Scientist: The target is a DUF3168 domain-containing protein from Macrococcus.

Target sequence: MSEIFERNILEEIYQVLSSNDKLAQLVPPENIWLHYIPEDKRDLSPVIRISQTGWMPYEYASNAQMNYIAEFQIDVWMRQEDGEPFQIGQIIQSIMKEENFQQNTPNFGYDPDTEMLRDGRRYVGYIYI

Starting minibinder: HSREEVEFLARFAIFQLEYAEKHGGKVEDLDEFGFKILEFFAKEAGRDYEELKAMSVEELLEFFKDILNQ

In silico complex, binder last:
Amino acid sequence: MSEIFERNILEEIYQVLSSNDKLAQLVPPENIWLHYIPEDKRDLSPVIRISQTGWMPYEYASNAQMNYIAEFQIDVWMRQEDGEPFQIGQIIQSIMKEENFQQNTPNFGYDPDTEMLRDGRRYVGYIYI
Amino acid sequence: HSREEVEFLARFAIFQLEYAEKHGGKVEDLDEFGFKILEFFAKEAGRDYEELKAMSVEELLEFFKDILNQ
């Protein structure tokens, strides 16, 4: 059973995003952060944050848990003069779809706290053993 | 909640806290799921949630590692 409980799924997502050539042309891997963006990195543009919003058992078989539902949020911040984060968000969506995560509720707009544009999307997927 | 779920939650908290330790983060920098984990273990351990939130990253790492060793 322990294999799924020993996985760091956010690190796996980080590796998939940071190793993608198309995304790397727009967002350096060092601009991709897990959980939070460090205080001294909050002026980076573009910058990506991957955070976990949910994890729950989905399916049981033969008295063993076989699947989990993982829910993540991936935020892209970008200064307006640098461009709009939507294109980056679409590239990320394509990558996540190939990893069997479905886009859920998007949240786009101007973020007054950072004074940047934000493309925030939630992704849901099933993690199989 | 099964022991397996408890261990998963503790391990996920450890992953997040180790990331904070590496990058100069604080407990306030936990993501939404990280805070849900603190609230869960406060309830299960009979501890005050605000007490756990006031711990240092190092203290919380020890807390969760102790849970894994039970």
């Amino acid at each position: 059973m322990s294999e799924i409980f020993e996985r760091n799924i956010l690190e796996e997502i980080y590796q998939v995003l940071s190793s993608n050539d198309k995304l790397a042309q727009l967002v350096p891997p060092e601009n991709i952060w897990l959980h939070y963006i460090p205080e001294d990195k909050r002026d980076l543009s573009p910058v990506i944050r991957i955070s976990q919003t949910g994890w729950m058992p989905y399916e049981y078989a033969s008295n063993a848990q076989m699947n989990y539902i993982a829910e993540f949020q991936i935020d892209v911040w970008m200064r307006q003069e640098d461009g709009e984060p939507f294109q980056i968000g679409q590239i990320i969506q394509s990558i996540m779809k190939e990893e069997n995560f479905q886009q859920n509720t998007p949240n786009f707009g101007y973020d007054p706290d950072t004074e940047m544009l934000r493309d925030g999307r939630r992704y849901v997927g099933y993690i199989y053993i | 909640h099964s022991r397996e779920e408890v261990e998963f939650l503790a391990r996920f908290a450890i992953f997040q806290l180790e990331y904070a330790e590496k990058h100069g983060g604080k407990v306030e920098d936990l993501d939404e799921f990280g805070f849900k984990i603190l609230e869960f273990f406060a309830k299960e351990a009979g501890r005050d949630y605000e007490e756990l939130k006031a711990m240092s990253v190092e203290e919380l790492l020890e807390f969760f590692k102790d849970i894994l060793n039970q």

Every gain, loss or tie described here, like every structure, is computed rather than measured.

The first trial changes binder Glu5 to Phe and Tyr19 to Ile. Glu5 only grazes the target, while Tyr19 lies along target Trp33 through Tyr36 and hydrogen-bonds to the Leu34 backbone. What happens?

Colleague: The variant ranks lower than the start, with no reliable placement on the target. Isoleucine lacks tyrosine's ring and hydroxyl, a plausible cost, though either mutation could be responsible.

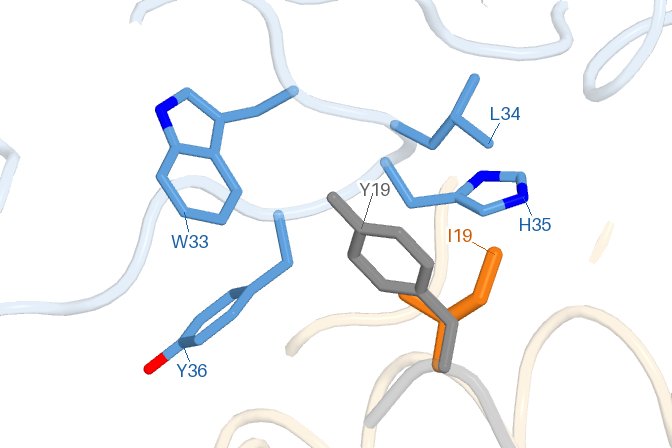
Binder Tyr19 to Ile beside target Trp33 through Tyr36, with the old side chain gray, the new orange and target residues blue. Here and below, any dashes link polar atoms that lie close in one sampled model; some don't hold up in repeat predictions, and the text doesn't count them.

Scientist: What about binder Phe15 to Tyr with Phe33 to Asn? Phe15 rests against target Glu6, Arg7 and Asn8. Phe33 touches target Gly54 and Trp55 and pairs backbones with Gln52.

Colleague: That underperforms in silico, leaving the binding geometry uncertain. Asparagine could keep the backbone bond, so lost aromatic packing or the added hydroxyl at 15 seems a likelier cause.

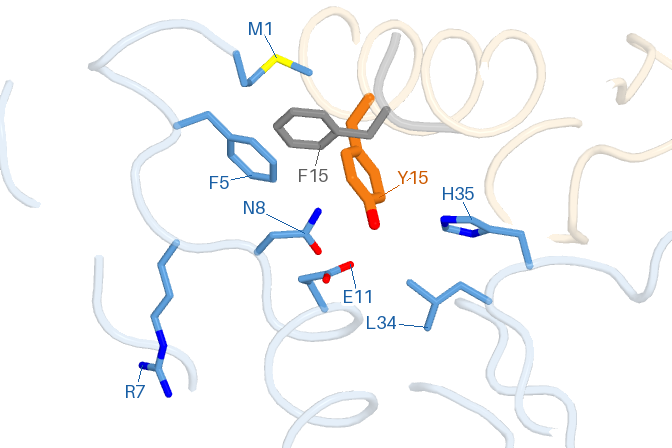
Binder Phe15 to Tyr near target Arg7, Asn8 and His35.

Scientist: And binder Glu4 to Gln with Asp31 to Pro? Glu4 touches target Phe5. Asp31, in a loop, hydrogen-bonds to target His35 and the Gln52 backbone.

Colleague: The pair is computed to be unfavorable, and its contacts are unresolved. Proline removes the carboxylate and restricts the backbone, which may disturb the loop's fit.

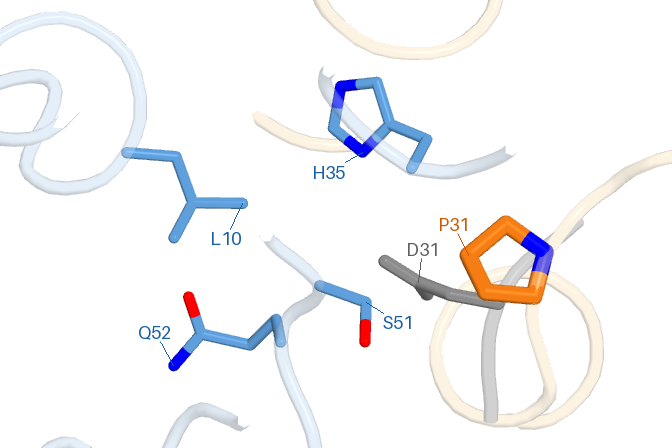
Binder Asp31 to Pro near target His35, Ser51 and Gln52.

Scientist: Take binder Tyr19 to Phe and Asp29 to Leu. Both original residues touch target Tyr36, and Tyr19 has that bond to target Leu34.

Colleague: It ranks far lower, without a dependable complex. Phenylalanine keeps the ring, so the hydroxyl may matter, but a greasy leucine in the loop could also hurt.

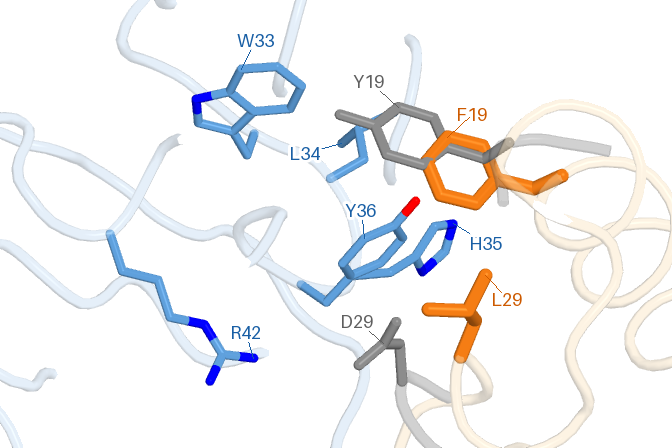
Binder Tyr19 to Phe and Asp29 to Leu near target Leu34 and Tyr36.

Scientist: How about binder Arg11 to Ala and Phe15 to Pro, in the first helix? Arg11 brushes target Phe5 and Glu6, beside Phe15's patch.

Colleague: The ranking is essentially unchanged, so the start stays. Ala11 meets target Phe5, Pro15 only skims target Asn8, and binder Glu4 and Phe12 each lose some packing. Proline also tends to disrupt helices, so the contacts don't explain this tolerance.

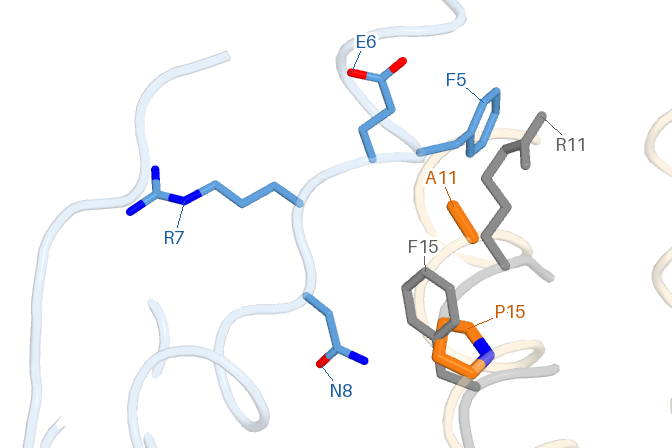
Binder Arg11 to Ala and Phe15 to Pro beside target Phe5 through Asn8.

Scientist: Suppose binder Glu4 to Gln, beside target Phe5, comes with Asp31 to Asn, beside target His35 and Gln52.

Colleague: That underperforms badly in silico, with no trustworthy placement. Both mutations keep the shape but remove a negative charge. Asp31's bonds may need a carboxylate, though Gln4 accompanies both Asp31 replacements and could share the blame.

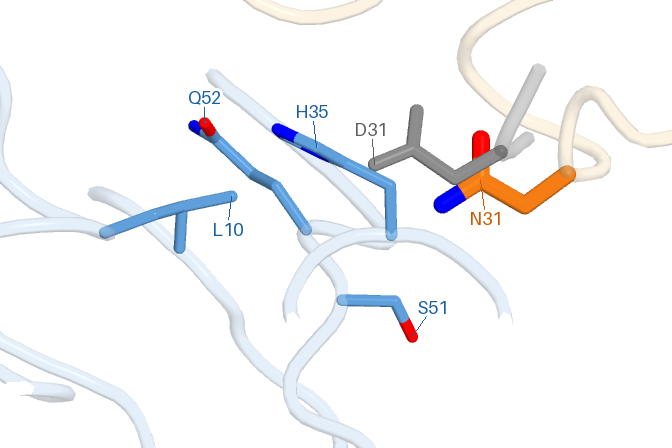
Binder Asp31 to Asn near target His35, Ser51 and Gln52.

Scientist: What about binder Glu7 to Arg and Ala20 to Phe? Glu7 has no stable contact, and Ala20 just reaches target Tyr36.

Colleague: This ranks far higher and becomes the running best. Phe20 lies against target His35 and Tyr36, and binder His23 gains a backbone hydrogen bond to that tyrosine, although binder Asp31 loses target His35. Arg7 finds no steady partner, so the likelier contributor is the new ring covering this aromatic loop.

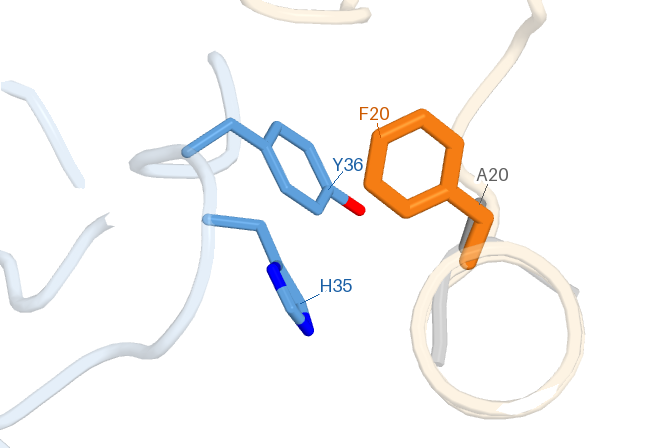
Binder Ala20 to Phe beside target His35 and Tyr36.

Scientist: From there, take binder Phe15 to Tyr and His23 to Leu. Phe15 now touches target Asn8, while His23 meets target Trp33 and Tyr36.

Colleague: It is computed to be strongly unfavorable. Tyr15 hydrogen-bonds to target Asn8, Glu11 and His35, but the binder shifts, and Leu23 touches target Tyr36 without the backbone bond or Trp33 contact. The new bonds may come at the expense of the overall fit.

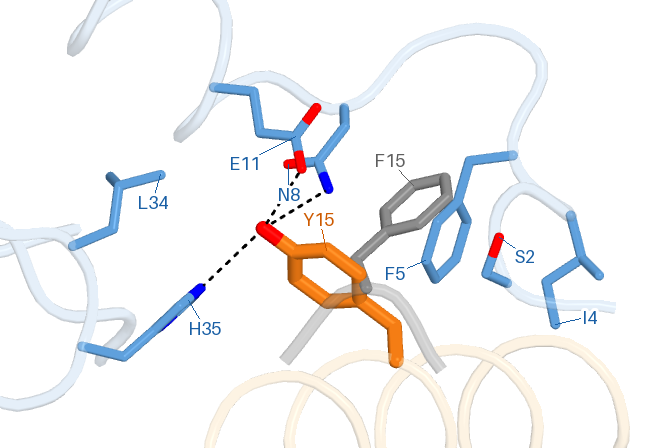
Binder Phe15 to Tyr among target Phe5, Asn8, Glu11 and His35.

Scientist: And binder Glu5 to Gln with Arg11 to Lys? Glu5 now rests on target Trp55, and Arg11 grazes target Phe5 and Glu6.

Colleague: The pair ranks lower. Gln5 contacts target Pro57 instead, while Lys11 meets target Phe5 and forms a salt bridge with Glu6. Binder Phe12 loses target His35, but the contacts offer no clear explanation.

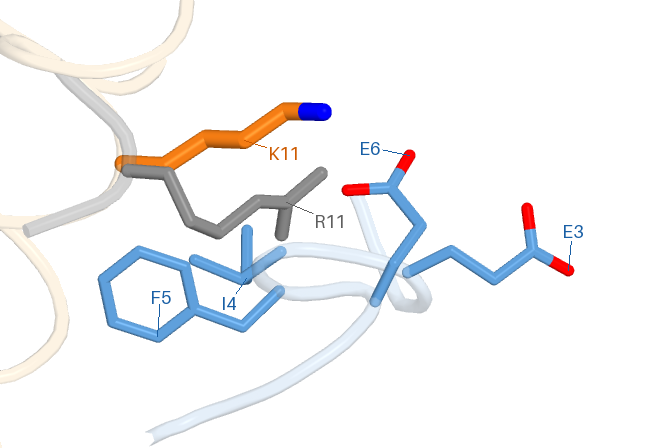
Binder Arg11 to Lys near target Phe5 and Glu6.

Scientist: How do binder Glu5 to Met and Glu21 to Leu fare? Glu5 touches target Trp55, and Glu21 has no lasting contact.

Colleague: They outperform the running best in silico and are carried forward. Neither new residue steadily touches the target, so contacts don't explain it. Both suit a helix, and removing two negative charges might help against an acidic target.

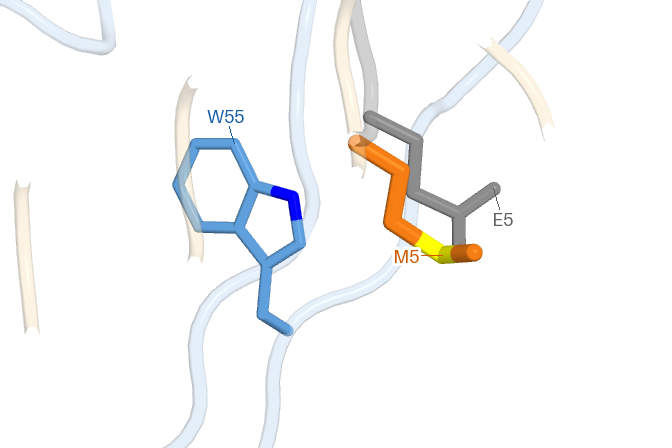
Binder Glu5 to Met near target Trp55.

Scientist: Consider binder Tyr19 to Arg and Phe20 to Asp. Both rings lie against target His35 and Tyr36.

Colleague: The design ranks far lower and has no reliable docking geometry. Charged side chains probably substitute poorly for the broad ring surfaces facing this loop.

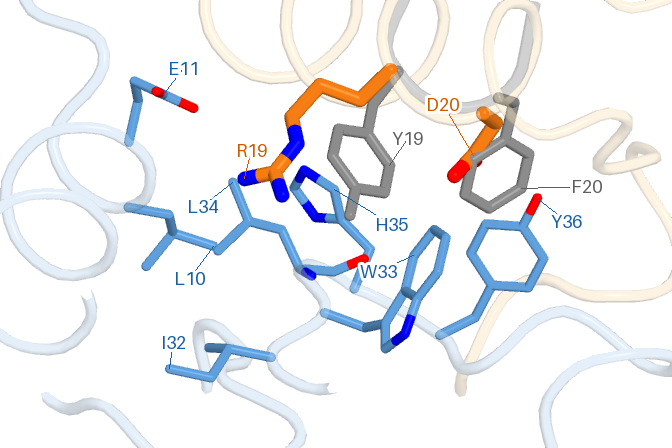
Binder Tyr19 to Arg and Phe20 to Asp, overlaid on the earlier pose near target Trp33 through Tyr36.

Scientist: What about binder Arg7 to Lys with Phe15 to Glu? Arg7 now touches target Phe5, and Phe15 spans target Glu6 through Asn8.

Colleague: That is computed to be very unfavorable, with the interface unresolved. Glutamate may be repelled by target Glu6, though the lysine's effect isn't separated.

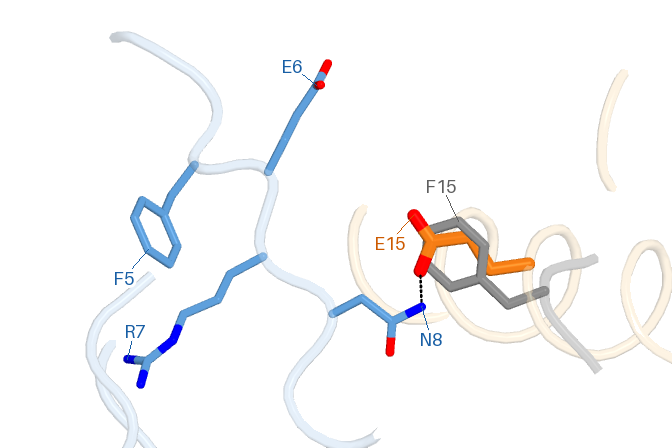
Binder Phe15 to Glu beside target Phe5 through Asn8.

Scientist: And binder Phe15 to Gln, at that same patch, with Phe20 to Tyr, against target His35 and Tyr36?

Colleague: It underperforms by a wide margin in silico. Gln15 touches target Asn8 and bonds to the Arg7 backbone, while Tyr20 keeps the same partners. Reduced packing at 15 or a poorly accommodated hydroxyl at 20 could be the cost.

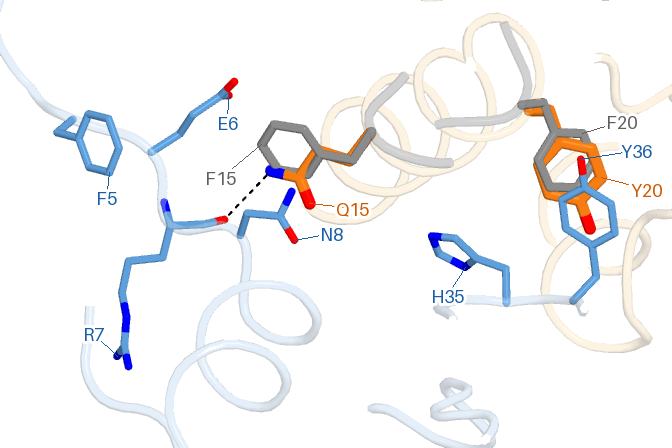
Binder Phe15 to Gln and Phe20 to Tyr near target Arg7, Asn8, His35 and Tyr36.

Scientist: Take binder Phe20 to Ala with Ile37 to Leu. Phe20 covers target His35 and Tyr36, while Ile37, in the second helix, has no steady partner.

Colleague: This ranks lower. Ala20 scarcely reaches target Tyr36, and Leu37 stays unengaged. Binder Phe8 gains target Met66 and Ile129, but the lost ring plausibly outweighs that.

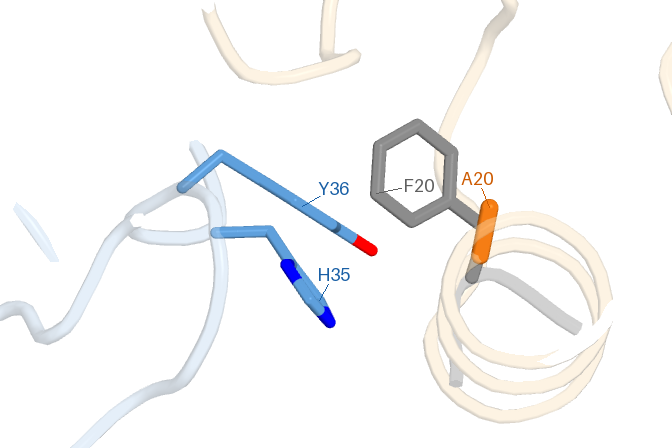
Binder Phe20 to Ala beside target His35 and Tyr36.

Scientist: What of binder Phe12 to Trp and Phe33 to Asp? Phe12 sits among target Leu10, His35 and Gln52, and Phe33 against target Gln52 and Thr53.

Colleague: The variant ranks much lower and cannot be placed with confidence. Tryptophan may crowd its site, and aspartate puts a charge where a ring provided packing.

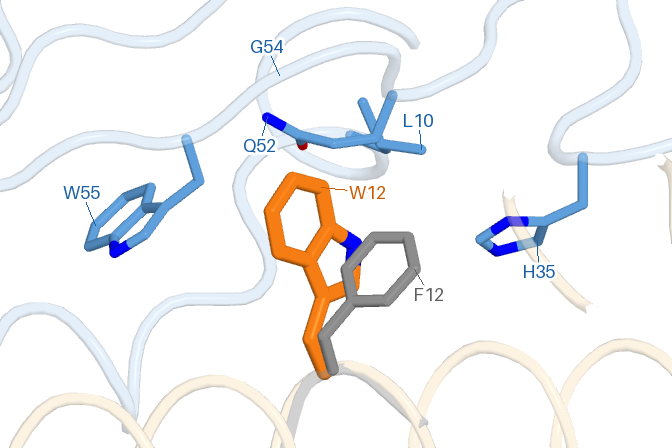
Binder Phe12 to Trp, overlaid on the earlier pose near target Leu10, His35 and Gln52.

Scientist: And binder Phe12 to Met with Phe20 to Ala? Both rings touch target His35.

Colleague: It comes out about level, so the running best stays. Met12 only brushes target Arg7, and Ala20 target Tyr36. However, binder Leu9 gains target Trp55, and binder Asp31 regains its bond to target His35. A slimmer residue at 12 may offset losing Phe20.

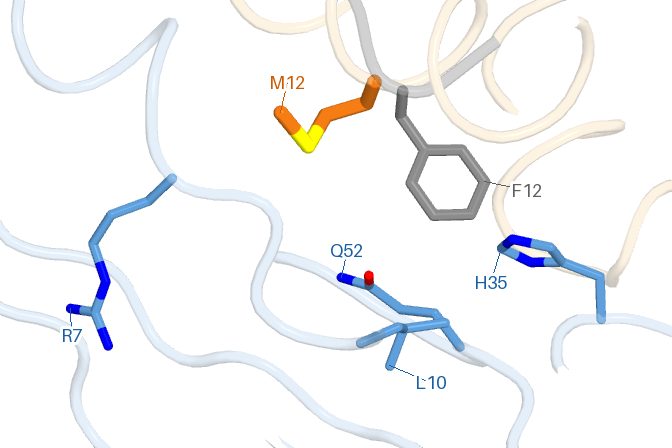
Binder Phe12 to Met among target Arg7, Leu10, His35 and Gln52.

Scientist: Suppose binder Gln16 to Tyr accompanies Phe20 to Ala. Gln16 also rests against target His35.

Colleague: That is computed to be highly unfavorable, and no dependable complex emerges. The other Ala20 variants fare less poorly, which suggests tyrosine is too bulky at 16.

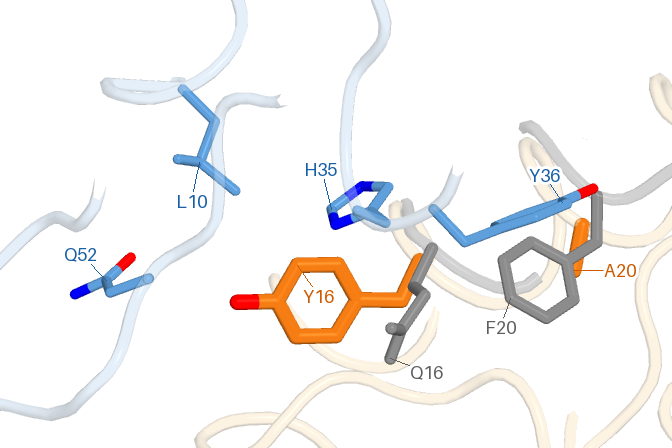
Binder Gln16 to Tyr and Phe20 to Ala near target His35 and Tyr36.

Scientist: How about binder Phe12 to Met with Lys36 to Gln? Phe12 contacts target Leu10, His35 and Gln52, while Lys36 currently has no stable partner.

Colleague: The pair ranks higher and becomes the running best. Gln36 hydrogen-bonds to the target Thr53 backbone. Met12 again makes little contact, while binder Leu9 meets target Trp55 and binder Asp31 bonds to target His35. Flexible methionine may let its neighbors settle, though neither mutation is isolated.

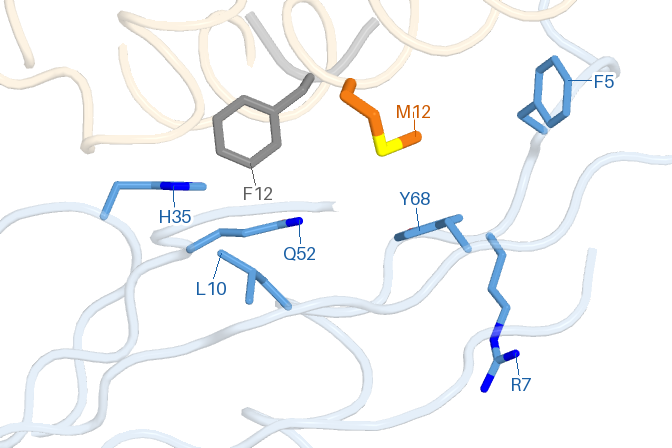
Binder Phe12 to Met near target Arg7, Leu10, His35 and Gln52.

Scientist: And binder Phe15 to Ser with Asp29 to Trp? Phe15 covers target Glu6 through Asn8, and Asp29 touches target Tyr36.

Colleague: It underperforms heavily in silico. Ser15 bonds to target Asn8 and Trp29 meets target Tyr36 and Pro38, but binder Tyr19 loses its Tyr36 contact. Serine probably covers too little surface, and tryptophan may compete with Tyr19.

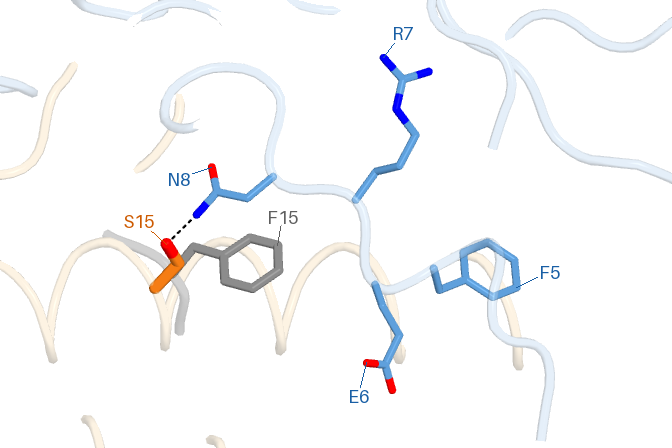
Binder Phe15 to Ser beside target Phe5 through Asn8.

Scientist: Which design is best overall?

Colleague: The one carrying Glu5 to Met, Glu7 to Arg, Phe12 to Met, Ala20 to Phe, Glu21 to Leu and Lys36 to Gln. It ranks far higher than the start, with a confidently predicted interface.

Final sequence: HSREMVRFLARMAIFQLEYFLKHGGKVEDLDEFGFQILEFFAKEAGRDYEELKAMSVEELLEFFKDILNQ

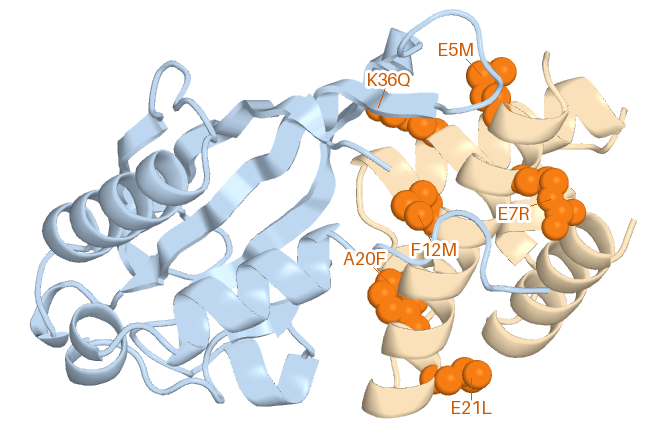
The final complex, with the target pale blue, the binder pale orange and side chains that differ from the start as orange spheres.

Scientist: So what does this target want from a binder?

Colleague: The predictions favor aromatic rings against the target loop from Trp33 to Tyr36, supplied by binder Tyr19, with its hydrogen bond, and Phe20, flanked by Gln16 and His23. Along the same helix, Phe15 covers target Glu6 through Asn8, while nonpolar binder Met5, Phe8 and Leu9 gather around target Trp55.

Around target Gln52 and Thr53, they favor binder Asp31's carboxylate, Phe33's ring and backbone pairing, and Gln36's amide, with Glu32 forming a salt bridge to target Arg122. Flexible methionine appears to suit binder position 12.

They disfavor designs with charges replacing the binder's rings at 15, 19, 20 or 33, extra bulk at 12 or 16, large nonpolar residues at 29, or polar replacements at 15, even when those add hydrogen bonds. Since the mutations come in pairs, each single-position preference remains an inference.